Binding an exposed strand and helix in a PfkB family carbohydrate kinase

An exposed beta strand beside a helix poses a double problem in recognition. Its backbone needs hydrogen-bond partners in the proper register, while the neighboring nonpolar side chains need a complementary surface to shield them from water. A 91-residue minibinder faced such a site on a PfkB family carbohydrate kinase from Holdemanella biformis.

The target sequence, possibly a single domain of the protein, was: MKVVTFGEIMLRLKTPENLRIMQSDGFEASYGGAEVNVAVSLAMYEDKCAFVSKVPNNPVGMSALSEVRHYGVNAEYMLRGGDRLGIYFFEKGSDIRSTNVVYDHAYSAFSQSDVEDYKWEDILEPGDIFYFSGVTPAASDSVCQSLKRALKVL

The starting binder was: GNPDGTVTVIIIMFDEELGKEVTLTFPLNPKSNKASRASADGKKYSLAFDDDGDLLDVPDAADGSDLEEVKKEDYLSLKDFPPDQHVLIIR

Predicted structure:
């Protein structure tokens, strides 16, 4: 039994400390997304998990893929293709100011996935748990259709 | 998974009418268009699969009722699910 999560992994650019984006000379880089974060958390409990996604075949995409593997998540179903990795900017909140997130992930490799890209019959096995959030079907029409294909394989 | 093709669908979401997070469990058959009902604090929730594999929020549908008895304008498809709603499916 494994947990299979399906969603977008993005480059997270956090301002240092509590700086606003316009105040900062640089960013702390990491990778994140609702579904990949769940997969990483489950791997910390030594549960078998796989993350299904798509990243560009470039150094940024390969860095995202390497980060997923580093946490012990099965990345064999992360596809390589498309033009860009999505980005989100993160300003950590304080007592007075709430946390702020600015997304820049239009036309990302994940959102441009073809309906046929994910071979769900090979990915999903009897006894598996399949997880997604409402962000995934909202990524694009083609991702939503691929998600429906996964549900039919269940 | 189970031998009859039934899956367990778990929804975790914030319900604005109740003012709190709810966890809902629906036994469903993906090959059947019959609705499944769950409850939280007296409020009732219903889900169904359609023929295309879409997972539908079908308000007011009775447990075991056929999807064709629900008006299409009354239900939400996957594309309309709130972004902060979590869906787990155990086969």

Every structure and every effect on binding described here was predicted by computation, not measured.

The binder's sixth strand paired with the target strand, Val87 and Ile89 making backbone hydrogen bonds to target Phe132 and Phe130. Along the target helix, binder Leu78 lay against Leu147, Phe49 covered Leu151, and Asp54 formed a salt bridge with Lys148. Each candidate carried mutations in the binder and was compared with its parent, the best design so far, called the baseline.

The first candidate changed proline 30 to phenylalanine, leucine 78 to tryptophan and valine 87 to leucine, and was predicted to bind far more weakly. In the binder's loops, Pro30 had grazed target Leu154 and Leu78 had rested on Phe132 and Leu147, while Val87 met Phe132 from the pairing strand. The mutant could not be placed reliably. Three larger side chains may have crowded the interface, but none could be blamed individually.

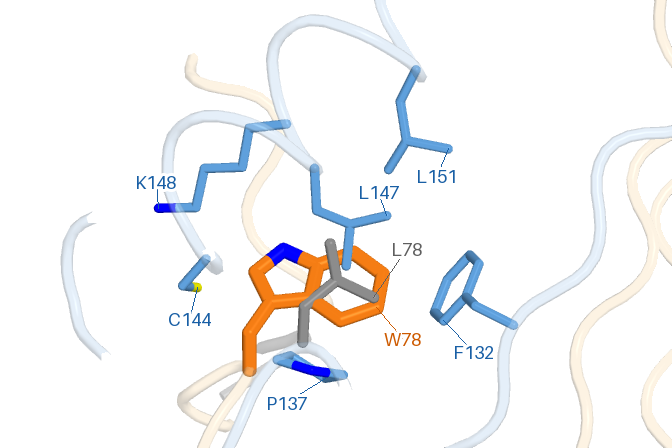
Leucine 78 to tryptophan near target Phe132, Leu147 and Leu151, with the old side chain in gray, the new one in orange and target residues in blue. Each close-up shows one of several predicted models, with close polar atoms joined by dashes; the text counts only contacts that most of the models share.

Mutating phenylalanine 49 to threonine, in the fourth strand, was computed to be highly unfavorable. The ring had covered target Leu151, and no dependable binding geometry emerged without it. A small, polar side chain probably could not shield that leucine.

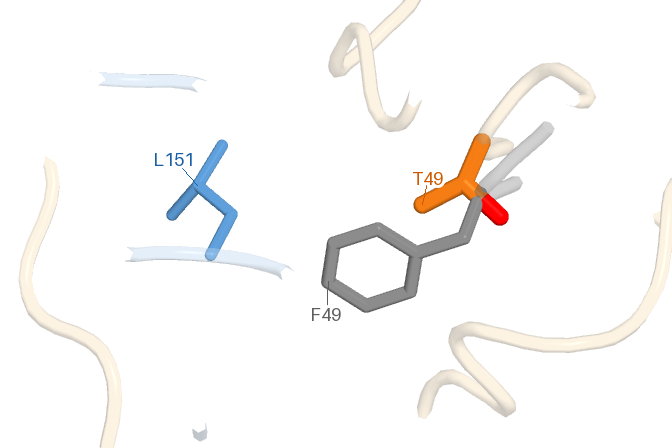
Phenylalanine 49 to threonine beside target Leu151.

The loop mutation of proline 30 to arginine was predicted to diminish binding. Arginine lay against target Leu154, which proline had only grazed, and hydrogen-bonded to its backbone, while binder Ile89 gained side-chain contact with target Phe130. These gains did not explain the result, although losing proline's rigidity may have carried a cost.

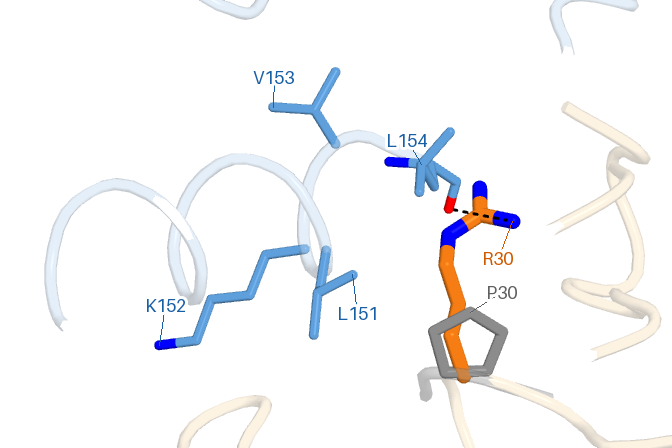
Proline 30 to arginine near target Leu151, Lys152, Val153 and Leu154.

A candidate combining proline 82 to alanine, isoleucine 89 to valine and arginine 91 to glutamate was predicted to bind much more weakly. Loop residue Pro82 had brushed target Gly134. On the pairing strand, Ile89 and Arg91 had both touched target Leu154, and Arg91 also lay along Glu125, Pro126 and Gly127. No convincing complex was obtained. Repulsion between the new glutamate and target Glu125 or Asp128 was plausible, but could not be separated from the other changes.

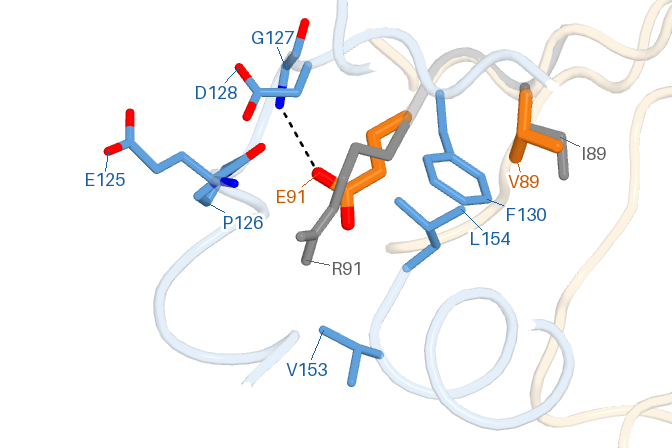
Arginine 91 to glutamate and isoleucine 89 to valine near target Glu125, Asp128, Phe130 and Leu154.

Changing arginine 91 to isoleucine was predicted to boost binding greatly, and this candidate became the baseline. The terminal residue gave up target Glu125 and Pro126, settled against Leu124, Asp128 and Leu154, and formed backbone hydrogen bonds with Gly127 and Asp128. Binder Pro30 closed onto target Leu154, while Ile90 lost contact with target Ile129. Being nonpolar and branched at the beta carbon, isoleucine probably both suited the two leucines and helped extend the strand pairing.

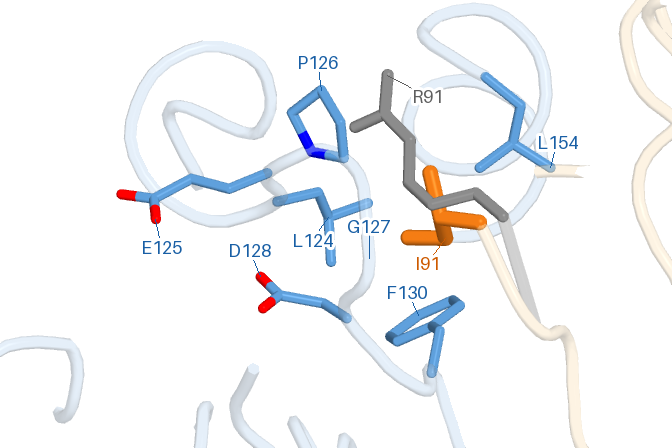
Arginine 91 to isoleucine among target Leu124, Gly127, Asp128 and Leu154.

Lysine 79 to serine, in a loop, was computed to be unfavorable. Both side chains only skimmed target Pro137 and Cys144, so direct contacts offered no explanation. Lysine may have supplied a longer-range attraction to target Asp141.

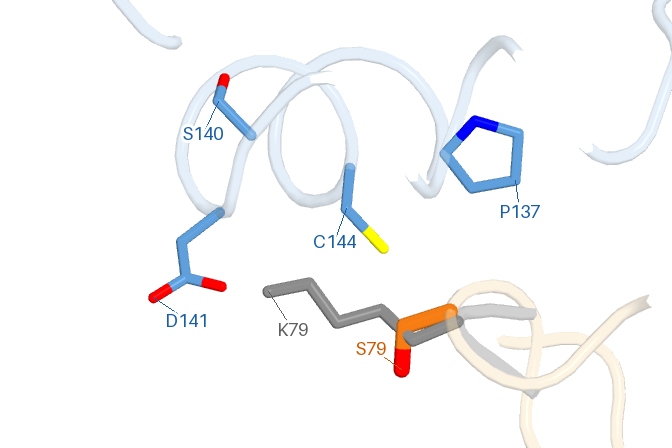
Lysine 79 to serine near target Pro137, Ser140, Asp141 and Cys144.

Together, leucine 55 to phenylalanine, lysine 79 to serine and leucine 88 to methionine were predicted to diminish binding sharply. Phe55, in the fifth strand, made fuller contact with target Leu151 than leucine had, but Ser79 had no lasting partner. On the pairing strand, Met88 kept target Ile129 and lost Tyr131. That loss may have added to the cost already seen for the serine.

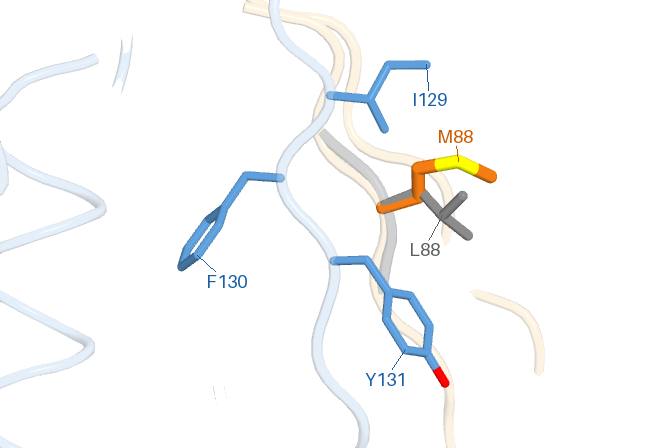
Leucine 88 to methionine beside target Ile129, Phe130 and Tyr131.

The next candidate changed proline 59 to isoleucine, glutamate 73 to histidine and glutamine 85 to methionine, all in loops. It was predicted to bind more tightly, and all three mutations entered the baseline. Positions 59 and 73 had no persistent target contact before or after, and Met85 kept glutamine's backbone hydrogen bond to target Gly134. The contacts neither explained the gain nor identified its source.

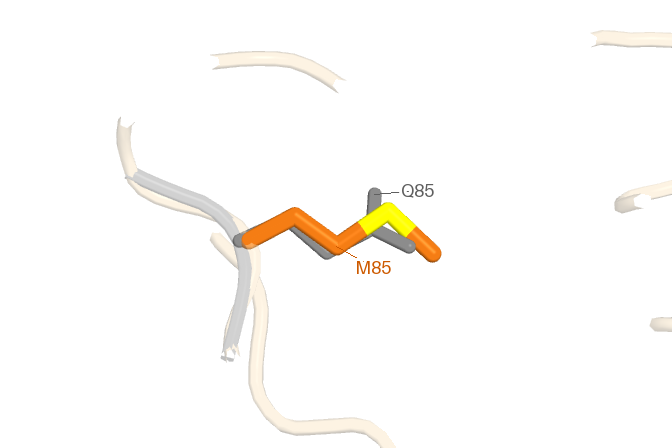
Glutamine 85 to methionine, with no target residue close enough to draw.

Serine 39 to threonine left predicted binding essentially unchanged and was not kept. Neither residue engaged the target from this third-strand position, so the added methyl group apparently had little to act on.

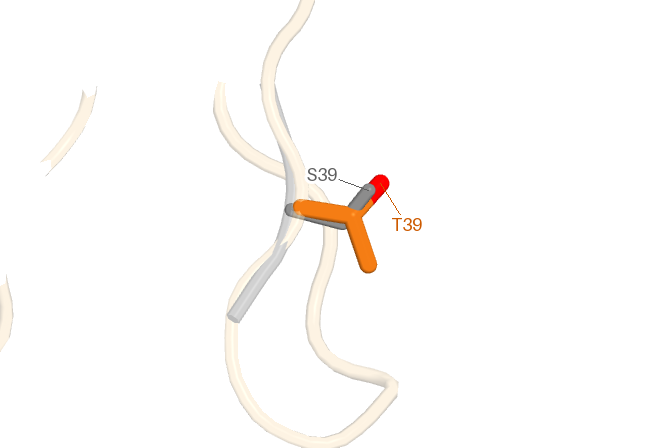
Serine 39 to threonine, with no target residue within drawing range.

When lysine 79 to serine was repeated on the updated baseline, it was computed to be strongly unfavorable. The glancing contacts with target Pro137 and Cys144 remained, but a backbone hydrogen bond that binder Asp51 made to target Lys152 in the baseline disappeared. This suggested that the mutation altered how the binder sat along the helix.

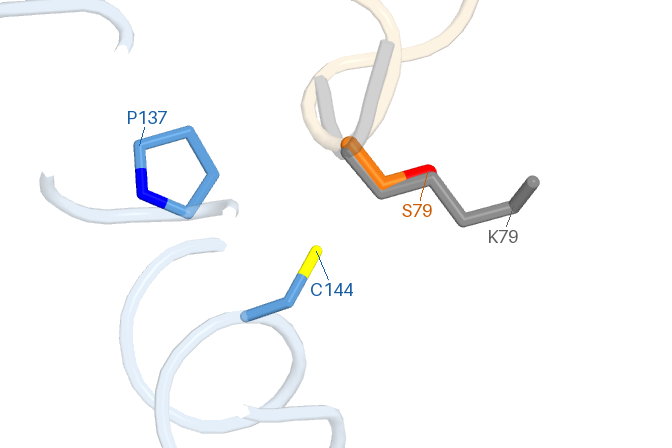
Lysine 79 to serine beside target Pro137 and Cys144.

A candidate with alanine 62 to proline was predicted to bind about as tightly as the baseline, which was retained. This loop position had no stable target contact in either form and seemed to tolerate the stiffer backbone.

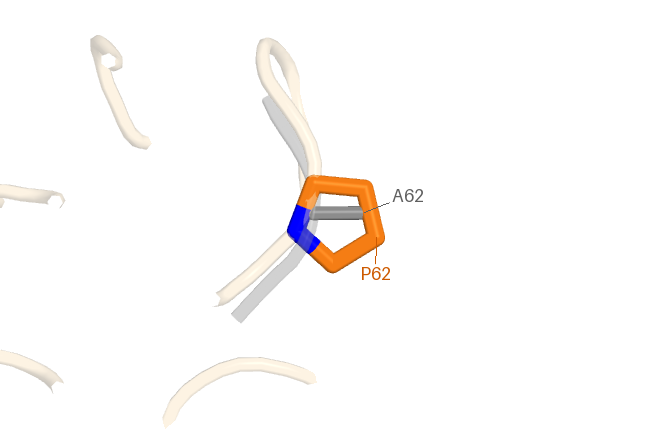
Alanine 62 to proline, with no target residue near enough to show.

Phenylalanine 49 to leucine was computed to be roughly neutral and was not carried forward. In this baseline the ring touched target Leu151 and Leu154, whereas leucine reached only Leu151. Set beside the earlier threonine, the result suggested that the position needed a sizable nonpolar group over Leu151, though not necessarily an aromatic one.

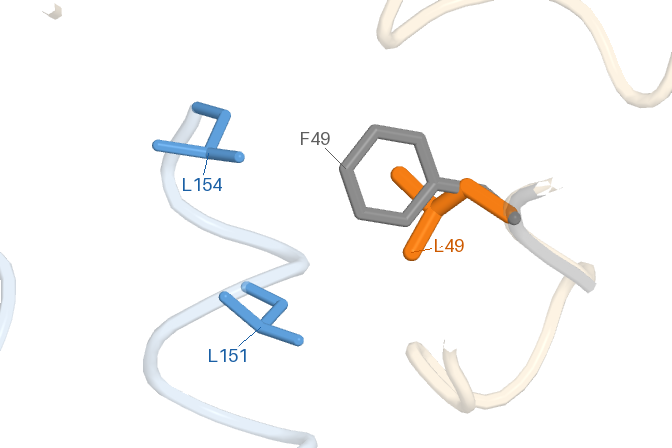
Phenylalanine 49 to leucine near target Leu151 and Leu154.

Mutation of serine 46 to valine, in the fourth strand, was predicted to diminish binding severely. Neither residue held a target contact, and the only change noted was that binder Leu78 gained contact with target Lys148. The interface thus left the loss unexplained, though a disturbance within the binder's own sheet was possible.

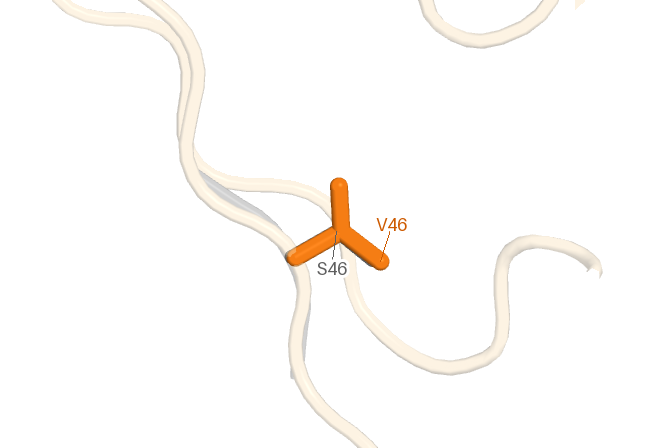
Serine 46 to valine, with the target too distant to be drawn.

With aspartate 54 to tyrosine, valine 87 to phenylalanine and isoleucine 91 to methionine, the design was predicted to bind far more weakly. Tyr54, in the fifth strand, forfeited the salt bridge and scarcely reached target Lys148. Phe87 preserved the contacts with target Phe132, while Met91 kept its side-chain partners but lost the backbone bond to Gly127. Binder Val7 and Pro83 gained contact with target Leu154 and Val135, respectively, yet Leu78 left target Phe132 and Asp51 released Lys152. Lost charge pairing, a frayed strand end and crowding by the new ring at position 87 could each have contributed.

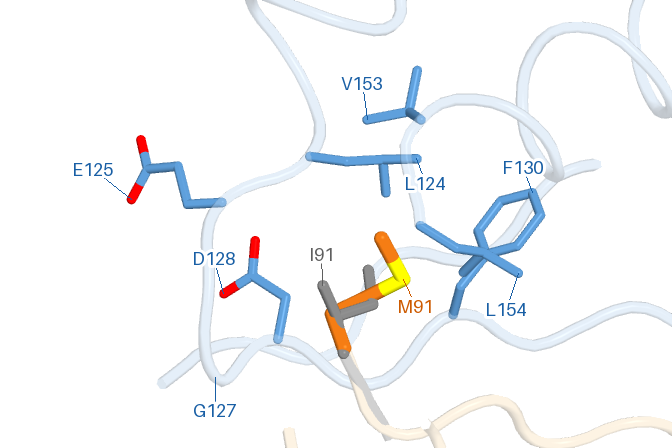
Isoleucine 91 to methionine among target Leu124, Gly127, Asp128 and Leu154.

Leucine 78 to valine was computed to be unfavorable. From its loop, leucine had bridged Phe132 on the target strand and Leu147 on the helix, whereas valine touched Lys148 instead. Although also nonpolar, it was probably too short to reach between the two elements.

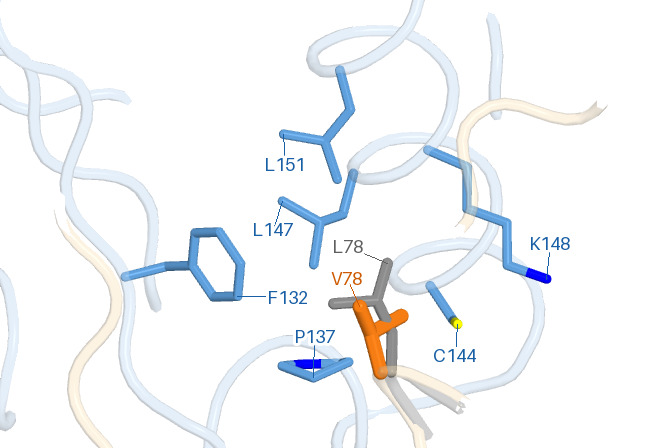
Leucine 78 to valine near target Phe132, Leu147 and Lys148.

Combining leucine 55 to asparagine, lysine 79 to arginine and isoleucine 89 to valine was predicted to diminish binding greatly. Asn55 exchanged a light touch on target Leu151 for a hydrogen bond to Lys148. Arg79 did more than lysine had, bonding to the backbone of target Pro137 and Ala138, lying against Ala138 and Cys144, and forming a salt bridge with Asp141. Val89 kept its backbone bond to target Phe130 but lost side-chain contact with it.

Along the helix, binder Asp54 gained a salt bridge to target Lys152 and stopped lying against Lys148, which binder Leu78 now touched. Binder Phe49 lost target Leu151, and Asp51 lost its bond to Lys152. The new polar interactions, which must compete with water, apparently did not repay the lost nonpolar burial, though no single mutation could be held responsible.

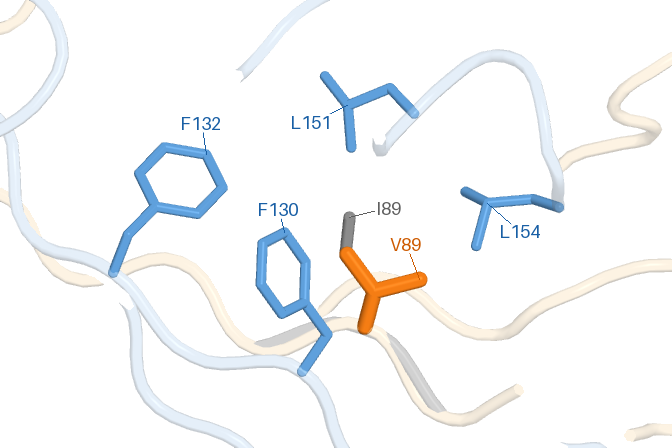
Isoleucine 89 to valine near target Phe130, Phe132, Leu151 and Leu154.

A candidate carrying glutamate 17 to aspartate, lysine 44 to threonine and lysine 79 to serine was predicted to bind more weakly. Positions 17, in a loop, and 44, in the fourth strand, had no consistent target partner in either form. Ser79 still skimmed target Pro137 and Cys144, and binder Asp51 again lost its bond to target Lys152. Given its behavior alone, the serine was the likeliest cause.

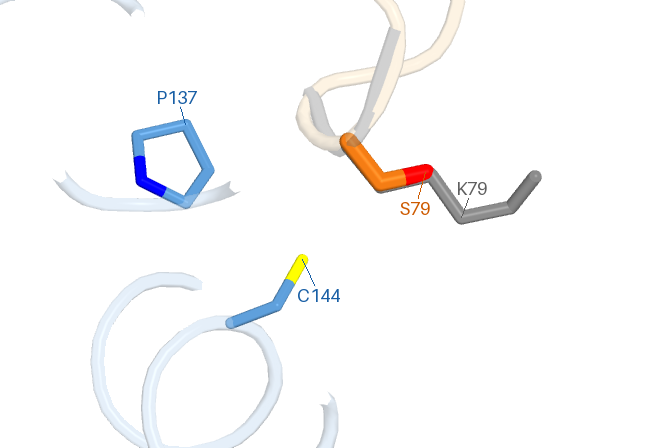
Lysine 79 to serine with target Pro137 and Cys144.

Methionine 85 to leucine was computed to be unfavorable. The loop's backbone hydrogen bond to target Gly134 survived, so the contacts did not account for the difference. Methionine's unbranched side chain may have fitted the loop more easily.

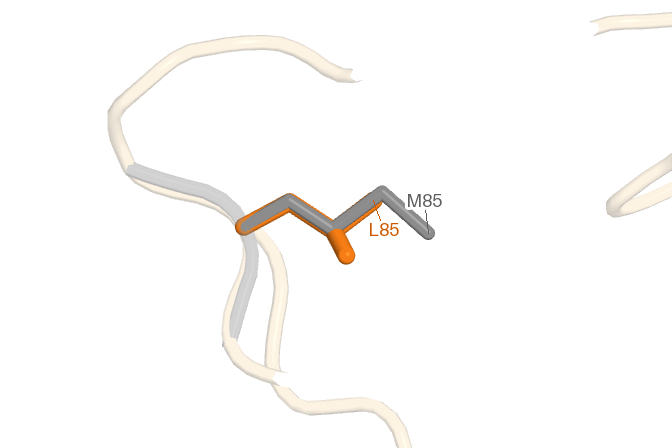
Methionine 85 to leucine, with no target residue close enough to appear.

The best design therefore carried arginine 91 to isoleucine, proline 59 to isoleucine, glutamate 73 to histidine and glutamine 85 to methionine. It was predicted to bind far more tightly than the starting binder, through a confidently modelled interface.

Its sequence was: GNPDGTVTVIIIMFDEELGKEVTLTFPLNPKSNKASRASADGKKYSLAFDDDGDLLDVIDAADGSDLEEVKKHDYLSLKDFPPDMHVLIII

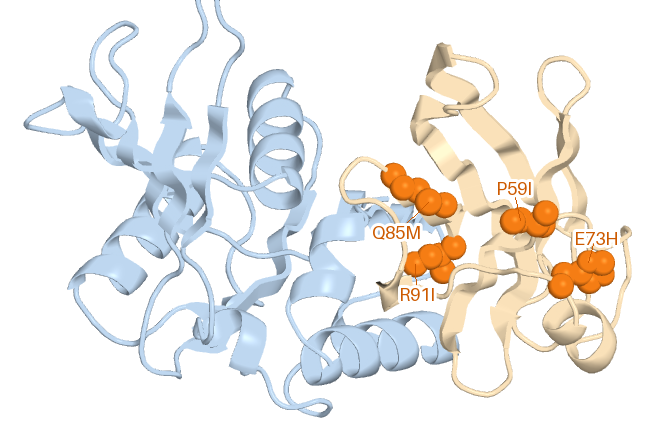
The final complex, with the target in pale blue, the binder in pale orange and the side chains that differ from the start as orange spheres.

Overall, the predictions favored a binder that paired with the target backbone from Gly134 to Gly127, through binder positions 85, 87, 89 and 91. The clearest gain came from nonpolar, beta-branched Ile91 between target Leu124 and Leu154. Binder Val87 and Ile89 covered target Phe132 and Phe130, while His86 and Leu88 met Tyr131 on the strand's other face, although none of these four was varied alone. Against the helix, the predictions favored leucine's reach at binder position 78 and a substantial nonpolar side chain, phenylalanine or leucine, at 49. Binder Asp54 and Asp51 supplied polar links to target Lys148 and Lys152.

The predictions also preferred lysine to serine at binder position 79, methionine to leucine at 85, proline to arginine at 30 and serine to valine at 46, for reasons their direct contacts did not reveal. They argued against shrinking the nonpolar anchors at 49 and 78 to threonine or valine, enlarging several interface residues at once, and trading nonpolar contact for additional hydrogen bonds and salt bridges at the rim.